# An antibody Fv against the helical face of a DUF1987 protein

The surface this antibody covers is a helical face of a DUF1987 domain-containing protein from Crocinitomicaceae, where aromatic and aliphatic side chains lie among charged and polar ones. All the structures here are generated by a model, and the effects on binding are predicted from them rather than measured.

Target sequence: MENLVIKGSDKTPHFNMQPNGNISFGGVSMPEDAADFYFRIIDWISDYYRNPSTKTDITVSFKYLNSSSSSMIFKIFHCLNNLHITGKTRVKCYWYYEKSDEMMKNYIERVMTYAEDIDFKVYPTDNILDAQAS

Starting Fv: VH: EVQLVESGGGLVQPGGSLRLSCAASGFTISDYAMHWVRQAPGKGLEWVASIFTGAGSTSYADSVKGRFTISADTSKNTAYLQMNSLRAEDTAVYYCARAKQKEYHVPILLYWGQGTLVTVSS VL: DIQMTQSPSSLSASVGDRVTITCRASQSILNFLAWYQQKPGKAPKLLIYSFGILQSGVPSRFSGSRSGTDFTLTISSLQPEDFATYYCQQTWELPVTFGQGTKVEIK

Predicted complex (target, then binder):
Amino acid sequence: MENLVIKGSDKTPHFNMQPNGNISFGGVSMPEDAADFYFRIIDWISDYYRNPSTKTDITVSFKYLNSSSSSMIFKIFHCLNNLHITGKTRVKCYWYYEKSDEMMKNYIERVMTYAEDIDFKVYPTDNILDAQAS
Amino acid sequence: EVQLVESGGGLVQPGGSLRLSCAASGFTISDYAMHWVRQAPGKGLEWVASIFTGAGSTSYADSVKGRFTISADTSKNTAYLQMNSLRAEDTAVYYCARAKQKEYHVPILLYWGQGTLVTVSS
Amino acid sequence: DIQMTQSPSSLSASVGDRVTITCRASQSILNFLAWYQQKPGKAPKLLIYSFGILQSGVPSRFSGSRSGTDFTLTISSLQPEDFATYYCQQTWELPVTFGQGTKVEIK
């Protein structure tokens, strides 16, 4: 299967989805039709599920998520949690957020509660753009 | 043990009102999305409404919007369905159900009550 | 809204038979499908979620599969307790929608 690379904009997040298990996404998410935008990402994960890498490392760095995007992130983590449960891969998530962003912190906690089988490492940072630059 | 117990069903005339209750035990209802699903006699399942008190969000089937209101009292661990302007087609067994996962609004329905019958007849 | 179409509406089968039930979504829902079993006078019971993952406590004779927007529930060797009505449900988006049900009856 091929890499899925989506260039971000001021209103849509970036994605880099690699079959070797290196997955990263973040930025600003307020697409006009969140279901349409996120469908391709969730479809990619469904295909990855068939023959995943033995390790799946996910790096997340959202600056902002609107309500409809938040719903889609839950669907992504639903799929990733199920993938981890299969035992075919070990899923670990590294989530960066701006330390002053209490709403994002609370959202991350809700996702962690939902996807309880995934190993999360959560990193407050002074500037989310610096975390994305690496 | 997770249990859901519906109550408040009965016979009501068209245009009438009825309030259903779903008493939950074995979990805290603010942790999960709660749902009402109905089944007309001899018919299939129809989703009616959902509430997630953790995010303060509700949703309704088009067939009940403006007539039904879902709510919850977290201090009583109880969800409610207020049904107004009832019609004959609202006749059904009403099930309360809990989502499988915390914090999820589009449900996979793991726990179900035994249902309460609502009959709308003149 | 996403419509879920089940087939057949009913079937008659004997204990030990392999039974298959089909559910088709009106648009892609990826893996976001659940199956429920309902016996007369009882609430539905979750069997399968994410199209193919068995809920805890569900016997291994039940399985689910997907081909595009077509989903199949299979009972490999029908048991007396499996005579029931089965419903599919998409779990992709609101509004929540179910198939119309498939009644499995004793022959």

Antibody residues carry HC or LC for the heavy or light chain, and residues without a prefix belong to the target. Numbering runs sequentially along each chain.

At the start, CDR-H3 lies over Phe74, Arg110, Thr113 and Tyr114. CDR-L1 covers the stretch from Phe39 to Ser46 and reaches across to Lys75, His78 and Cys79. CDR-L2 meets His78 and Asn82, while LC Trp92 of CDR-L3 rests against Ile42 and Lys75.

## CDR-H3 beside Phe74 and Arg110

The first design combines HC Thr53→Pro with HC Glu103→Asp. The predicted binding call is a large gain over the start, and both mutations go forward in the current lead.

HC Glu103 lies against Phe74 and Arg110 and forms a salt bridge with the arginine. The aspartate, a methylene shorter, rests on Tyr114 instead. Its neighbours change partners too: HC Tyr104 leaves Tyr114, and HC His105 settles against Ser71 and Phe74, with a backbone hydrogen bond to Lys75. HC position 53, in CDR-H2, has no persistent contact before or after. I suspect the reseating of CDR-H3 matters most, though the proline could help indirectly.

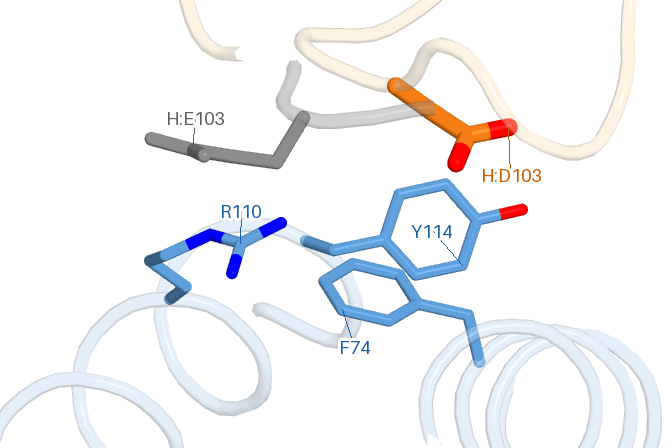
HC Glu103→Asp, with the old side chain in gray, the new one in orange, and target Phe74, Arg110 and Tyr114 in blue. In every panel, a dashed line is a polar contact in that particular model; the text goes by what most predictions agree on, which may be fewer bonds.

HC His105→Phe and LC Leu30→Tyr, when placed in the current lead, shift predicted binding sharply for the worse. The histidine hydrogen-bonds to Ser71, which a phenyl ring cannot do. LC Leu30 fits against Phe39, Ile42 and Asp43, where tyrosine may be too bulky. The model cannot place this variant reliably, so both explanations are inferences from the lead's contacts.

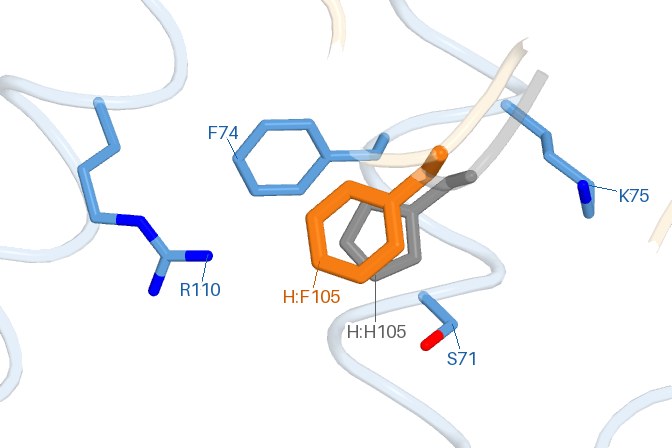
HC His105→Phe beside target Ser71, Phe74, Lys75 and Arg110.

## The loops around Lys75 and His78

Pairing LC Ser50→Arg with LC Trp92→Phe seems to hurt badly in the prediction. The small serine hydrogen-bonds to His78 and Asn82, and arginine may crowd that spot. Phenylalanine offers less surface than tryptophan to Ile42 and the long side chain of Lys75. No dependable pose emerges to show what either replacement does.

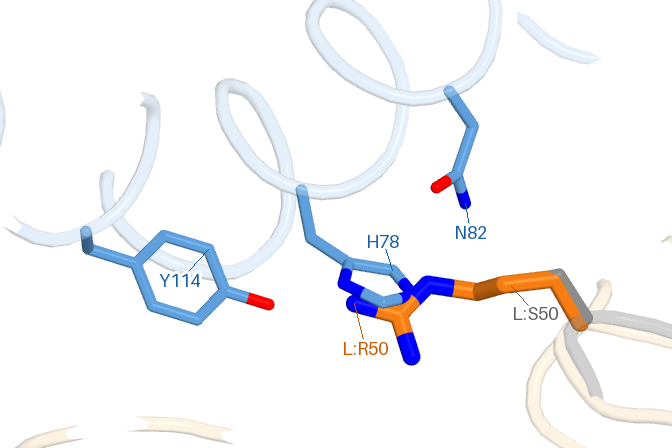
LC Ser50→Arg, overlaid on the lead's pose, with target His78, Asn82 and Tyr114.

I'd call HC Asp103→Ser with LC Ser28→Thr a loser for predicted binding, by a wide margin. In the lead, the aspartate touches Tyr114 and the CDR-L1 serine touches Phe39. Removing a negative charge near Arg110 could be costly, as could adding a branched side chain beside Phe39, but the variant's placement is too uncertain to tell.

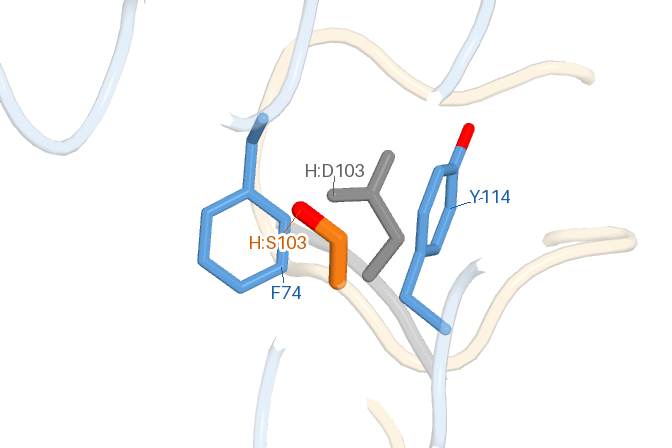
HC Asp103→Ser, overlaid on the lead's pose, near target Phe74 and Tyr114.

HC Tyr104→Pro plus LC Phe32→Leu versus the current lead: predicted to be much weaker, with no settled binding mode. HC Tyr104 only grazes Arg110, but proline removes a backbone NH and could distort the loop next to HC His105. LC Phe32 lies against Lys75, His78 and Cys79, where leucine would cover less. This pair alone cannot separate the two effects.

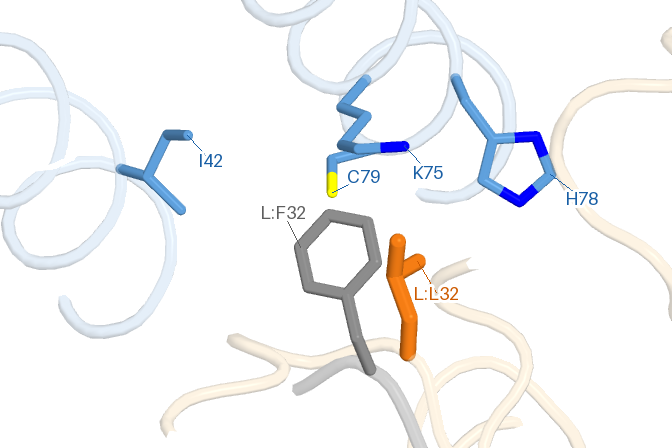
LC Phe32→Leu among target Ile42, Lys75, His78 and Cys79.

For the adjacent CDR-L1 mutations LC Asn31→Pro and LC Phe32→Ser, the computed binding call is a large loss. Proline lacks the amide that lets asparagine hydrogen-bond to Ser46, and serine offers little to bury against Lys75, His78 and Cys79. The new contacts cannot be trusted, but I would expect both loop shape and packing to suffer.

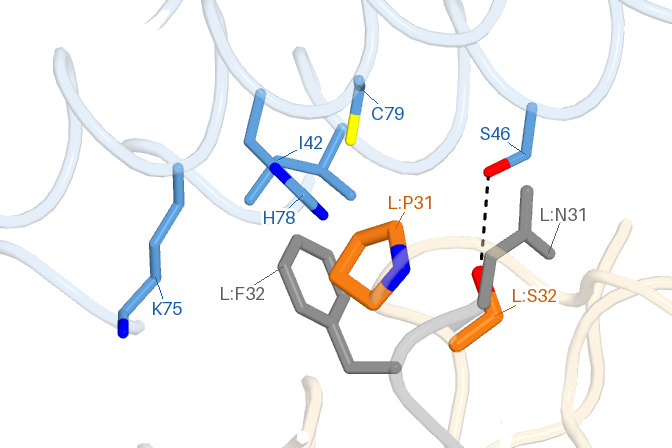
LC Phe32→Ser and LC Asn31→Pro with target Ile42, Ser46, Lys75, His78 and Cys79.

Putting HC Val106→Pro and LC Ile53→Thr into the current lead gives a strongly unfavorable shift in modelled binding. The valine sits against His78 and the isoleucine against Asn82, a helical turn further on. Proline may strain CDR-H3, while threonine takes nonpolar surface from CDR-L2. Without a credible pose, either remains possible.

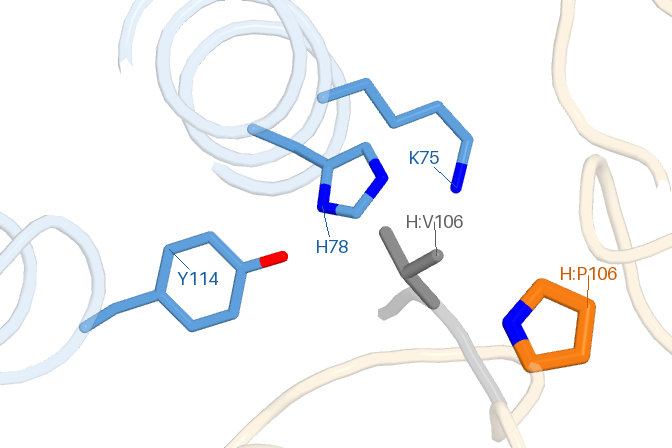
HC Val106→Pro, overlaid on the lead's pose, beside target Lys75, His78 and Tyr114.

The combination of HC His105→Asp and LC Trp92→Tyr appears to hurt predicted binding severely, and leaves the docking uncertain. Aspartate puts a charge where the histidine ring meets Phe74, probably at a cost in desolvation. Tyrosine keeps an aromatic ring for Ile42 and Lys75, but a smaller one tipped with a hydroxyl.

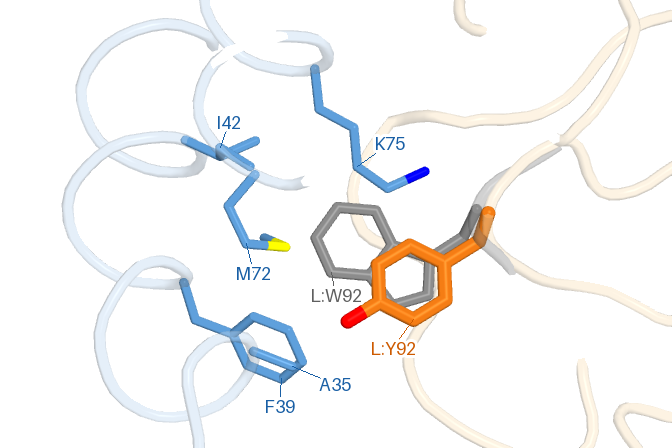
LC Trp92→Tyr among target Ala35, Phe39, Ile42, Met72 and Lys75.

I'd rate HC His105→Gln with LC Phe32→Thr a heavy loser in the prediction. Glutamine could in principle hydrogen-bond to Ser71, but it has no ring to lay against Phe74. The short, branched threonine may not reach the patch around Lys75 and His78. The model offers no reliable arrangement in which to check either idea.

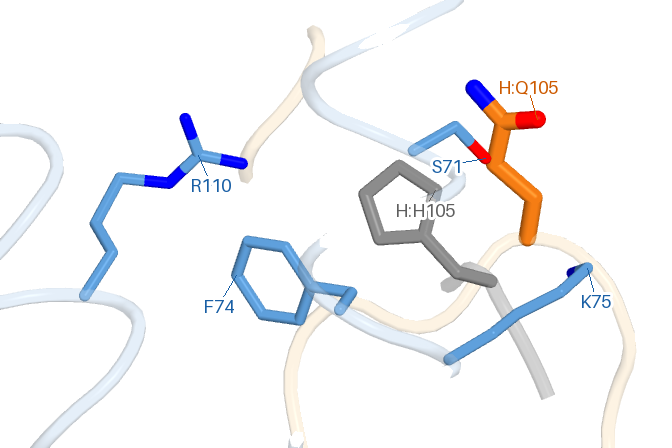
HC His105→Gln, overlaid on the lead's pose, with target Ser71, Phe74, Lys75 and Arg110.

## The light chain from Phe39 to Asn82

LC Ile29→Lys plus LC Ile53→Phe, against the current lead, is predicted to bind more strongly, and both mutations are carried forward. LC Ile29 has no lasting contact, whereas the lysine lies along Phe39 and Asp36 and forms a salt bridge with the aspartate. LC Phe53 keeps the isoleucine's contact with Asn82 and extends to target Tyr49 and Thr86.

The surroundings adjust as well. LC Ser28 and LC Leu30 release Phe39, the leucine also leaves Ile42, and LC Asn31 moves onto Phe39. The framework residue LC Tyr49 now meets His78 and hydrogen-bonds to Asn82. A new charge pair and a broader ring are both plausible sources of the gain, and I cannot divide the credit.

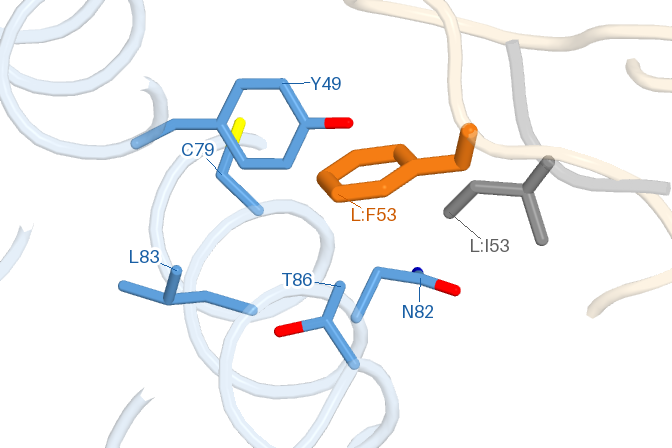
LC Ile53→Phe beside target Tyr49, Cys79, Asn82, Leu83 and Thr86.

For HC Lys102→Pro with LC Phe32→Leu, the predicted binding call is a gain, and this design becomes the current lead. HC position 102 only brushes Tyr114 with either side chain. The leucine keeps Lys75 but gives up the phenylalanine's contacts with Ile42, His78 and Cys79. Meanwhile, LC Phe53 reaches Leu83 and LC Trp92 reaches Phe39.

Perhaps the smaller residue lets the light chain settle, or proline steadies CDR-H3. The same leucine was part of a large loss alongside HC Tyr104→Pro, which casts suspicion on that proline, although the background has changed too.

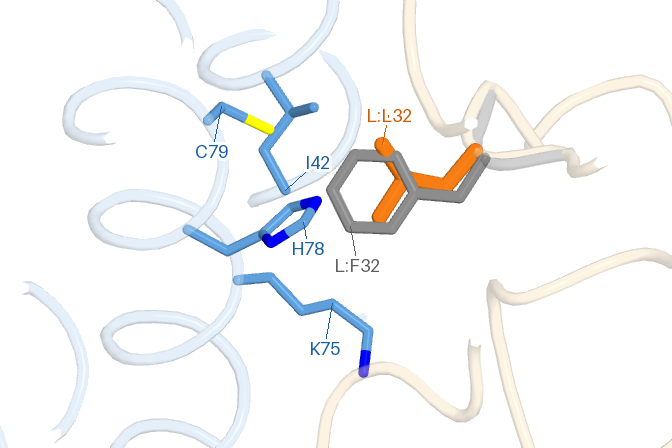
LC Phe32→Leu with target Ile42, Lys75, His78 and Cys79.

LC Lys29→Met and LC Phe53→Asn, introduced into this lead, move computed binding far in the unfavorable direction. Methionine has much of lysine's reach but no charge for Asp36. Asparagine is small and polar where the ring spans target Tyr49, Asn82, Leu83 and Thr86. Both sites probably weaken, though the variant has no convincing pose to confirm it.

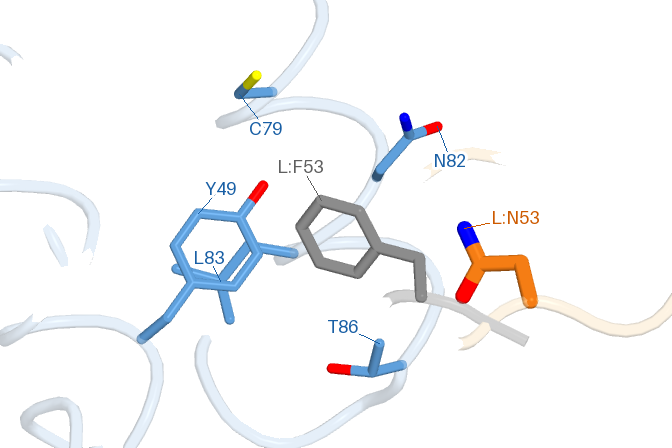
LC Phe53→Asn near target Tyr49, Cys79, Asn82, Leu83 and Thr86.

## The charged rims and the His78 helix

HC Asp103→Pro together with LC Tyr49→Asn seems to do great harm to predicted binding. In the current lead, HC Asp103 forms a salt bridge with Arg110, which proline cannot supply. Asparagine is probably too short to replace LC Tyr49 against His78 and Asn82. Where the altered Fv would sit is unresolved.

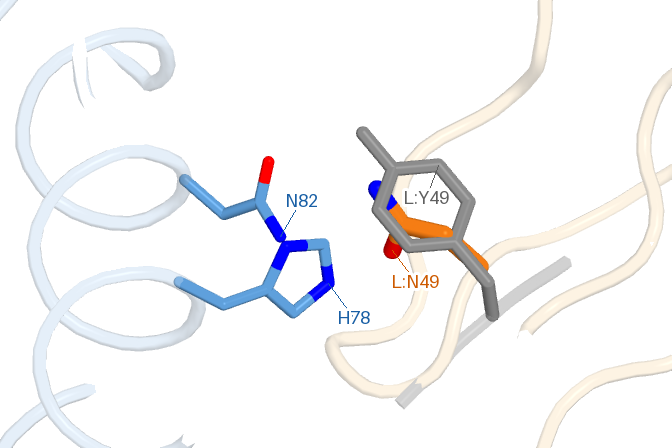
LC Tyr49→Asn beside target His78 and Asn82.

I'd call HC Pro102→Asn with LC Lys29→His a substantial loser for modelled binding. The asparagine skims Tyr114 just as proline does. Histidine stays on Phe39 but trades the Asp36 salt bridge for a hydrogen bond. Elsewhere, HC Gln101 loses its packing against His78 and LC Phe53 leaves Leu83. These modest changes only partly explain so large a drop, to which weaker charge pairing and a looser CDR-H3 may both contribute.

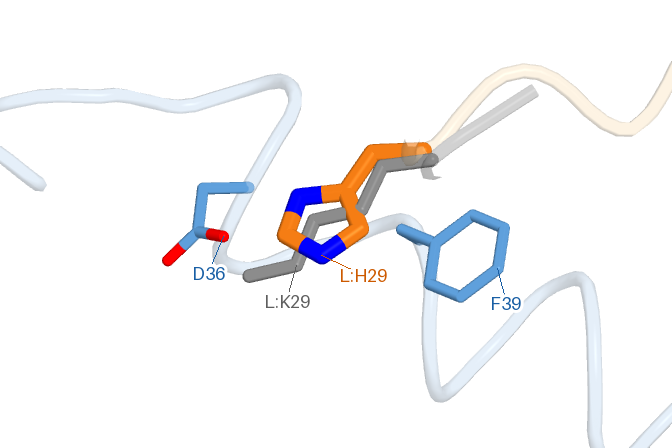
LC Lys29→His next to target Asp36 and Phe39.

HC His105→Ile plus LC Phe53→Ile versus the current lead: far weaker by prediction. HC Ile105 keeps Phe74 and the backbone hydrogen bond to Lys75 but loses Ser71, having no polar side chain to offer it. LC Ile53 holds target Tyr49 and lets go of Asn82, Leu83 and Thr86. Also gone are the HC Asp103 salt bridge, the hydrogen bond from HC Gln101 to the Tyr114 backbone, and the packing of LC Tyr49 on His78. I infer that hydrophobicity alone is insufficient at one or both sites.

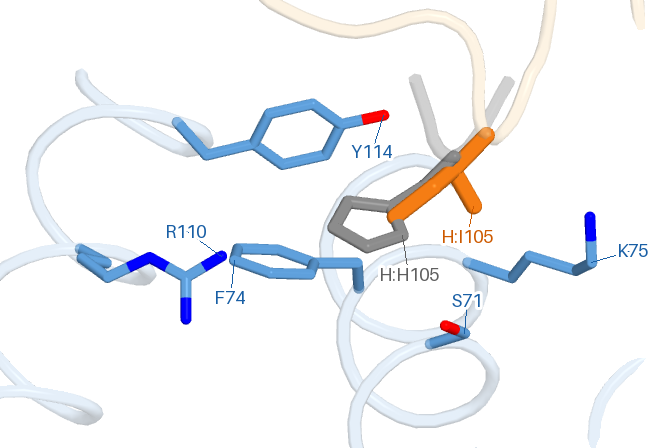
HC His105→Ile among target Ser71, Phe74, Lys75, Arg110 and Tyr114.

For LC Ser50→Lys with LC Phe53→Leu, the computed binding call is a large loss. The serine hydrogen-bonds to His78, and lysine, like arginine earlier, brings a long cationic chain that may not fit there. Leucine is nonpolar but lacks the flat face that phenylalanine presents around Asn82 and Leu83. The pose is too uncertain to blame either one.

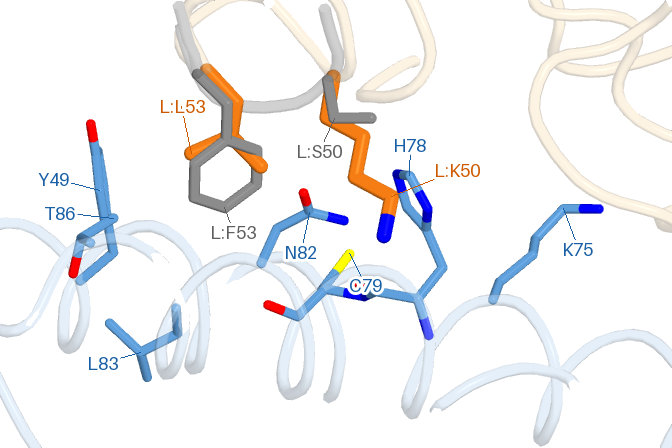
LC Phe53→Leu and LC Ser50→Lys, overlaid on the lead's pose, with target Tyr49, His78, Asn82, Leu83 and Thr86.

## The whole interface

The best design carries HC Thr53→Pro, HC Lys102→Pro, HC Glu103→Asp, LC Ile29→Lys, LC Phe32→Leu and LC Ile53→Phe. It is predicted to bind far better than the start, and its interface is modelled with confidence.

Its sequence: VH: EVQLVESGGGLVQPGGSLRLSCAASGFTISDYAMHWVRQAPGKGLEWVASIFPGAGSTSYADSVKGRFTISADTSKNTAYLQMNSLRAEDTAVYYCARAKQPDYHVPILLYWGQGTLVTVSS VL: DIQMTQSPSSLSASVGDRVTITCRASQSKLNLLAWYQQKPGKAPKLLIYSFGFLQSGVPSRFSGSRSGTDFTLTISSLQPEDFATYYCQQTWELPVTFGQGTKVEIK

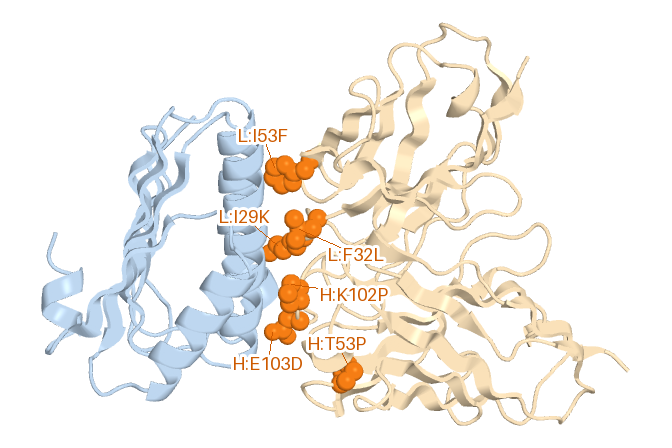
The whole final complex, with the target in pale blue, the binder in pale orange and the side chains that differ from the start as orange spheres.

Every design changes two residues at once, so preferences at single positions are inferences. At the rims, the predictions favor complementary charges: LC Lys29 for Asp36 and HC Asp103 for Arg110, with the unmutated framework residue LC Arg66 pairing with Asp43. In CDR-H3 they favor a polar ring, HC His105, that serves both Ser71 and Phe74, while HC Gln101 and HC Val106 cover Tyr114, His78 and Lys75.

Across the light chain, they favor broad aromatic side chains. LC Phe53 spans target Tyr49, Asn82, Leu83 and Thr86, LC Tyr49 meets His78 and Asn82, and LC Trp92 covers Ala35, Phe39, Ile42 and Lys75. LC Phe51, never varied, lies along the helix from Ile42 to target Tyr49 and touches Cys79. Among these rings, a small hydrogen-bonding residue suits LC position 50, and a nonpolar one such as leucine suits LC position 32.

The predictions argue against long cationic side chains at LC position 50, small polar ones at LC positions 32 and 53, and replacing HC His105, LC Trp92 or the rim charges. Proline depends on its place in CDR-H3: it accompanies a gain at HC position 102, but large losses at HC positions 103, 104 and 106.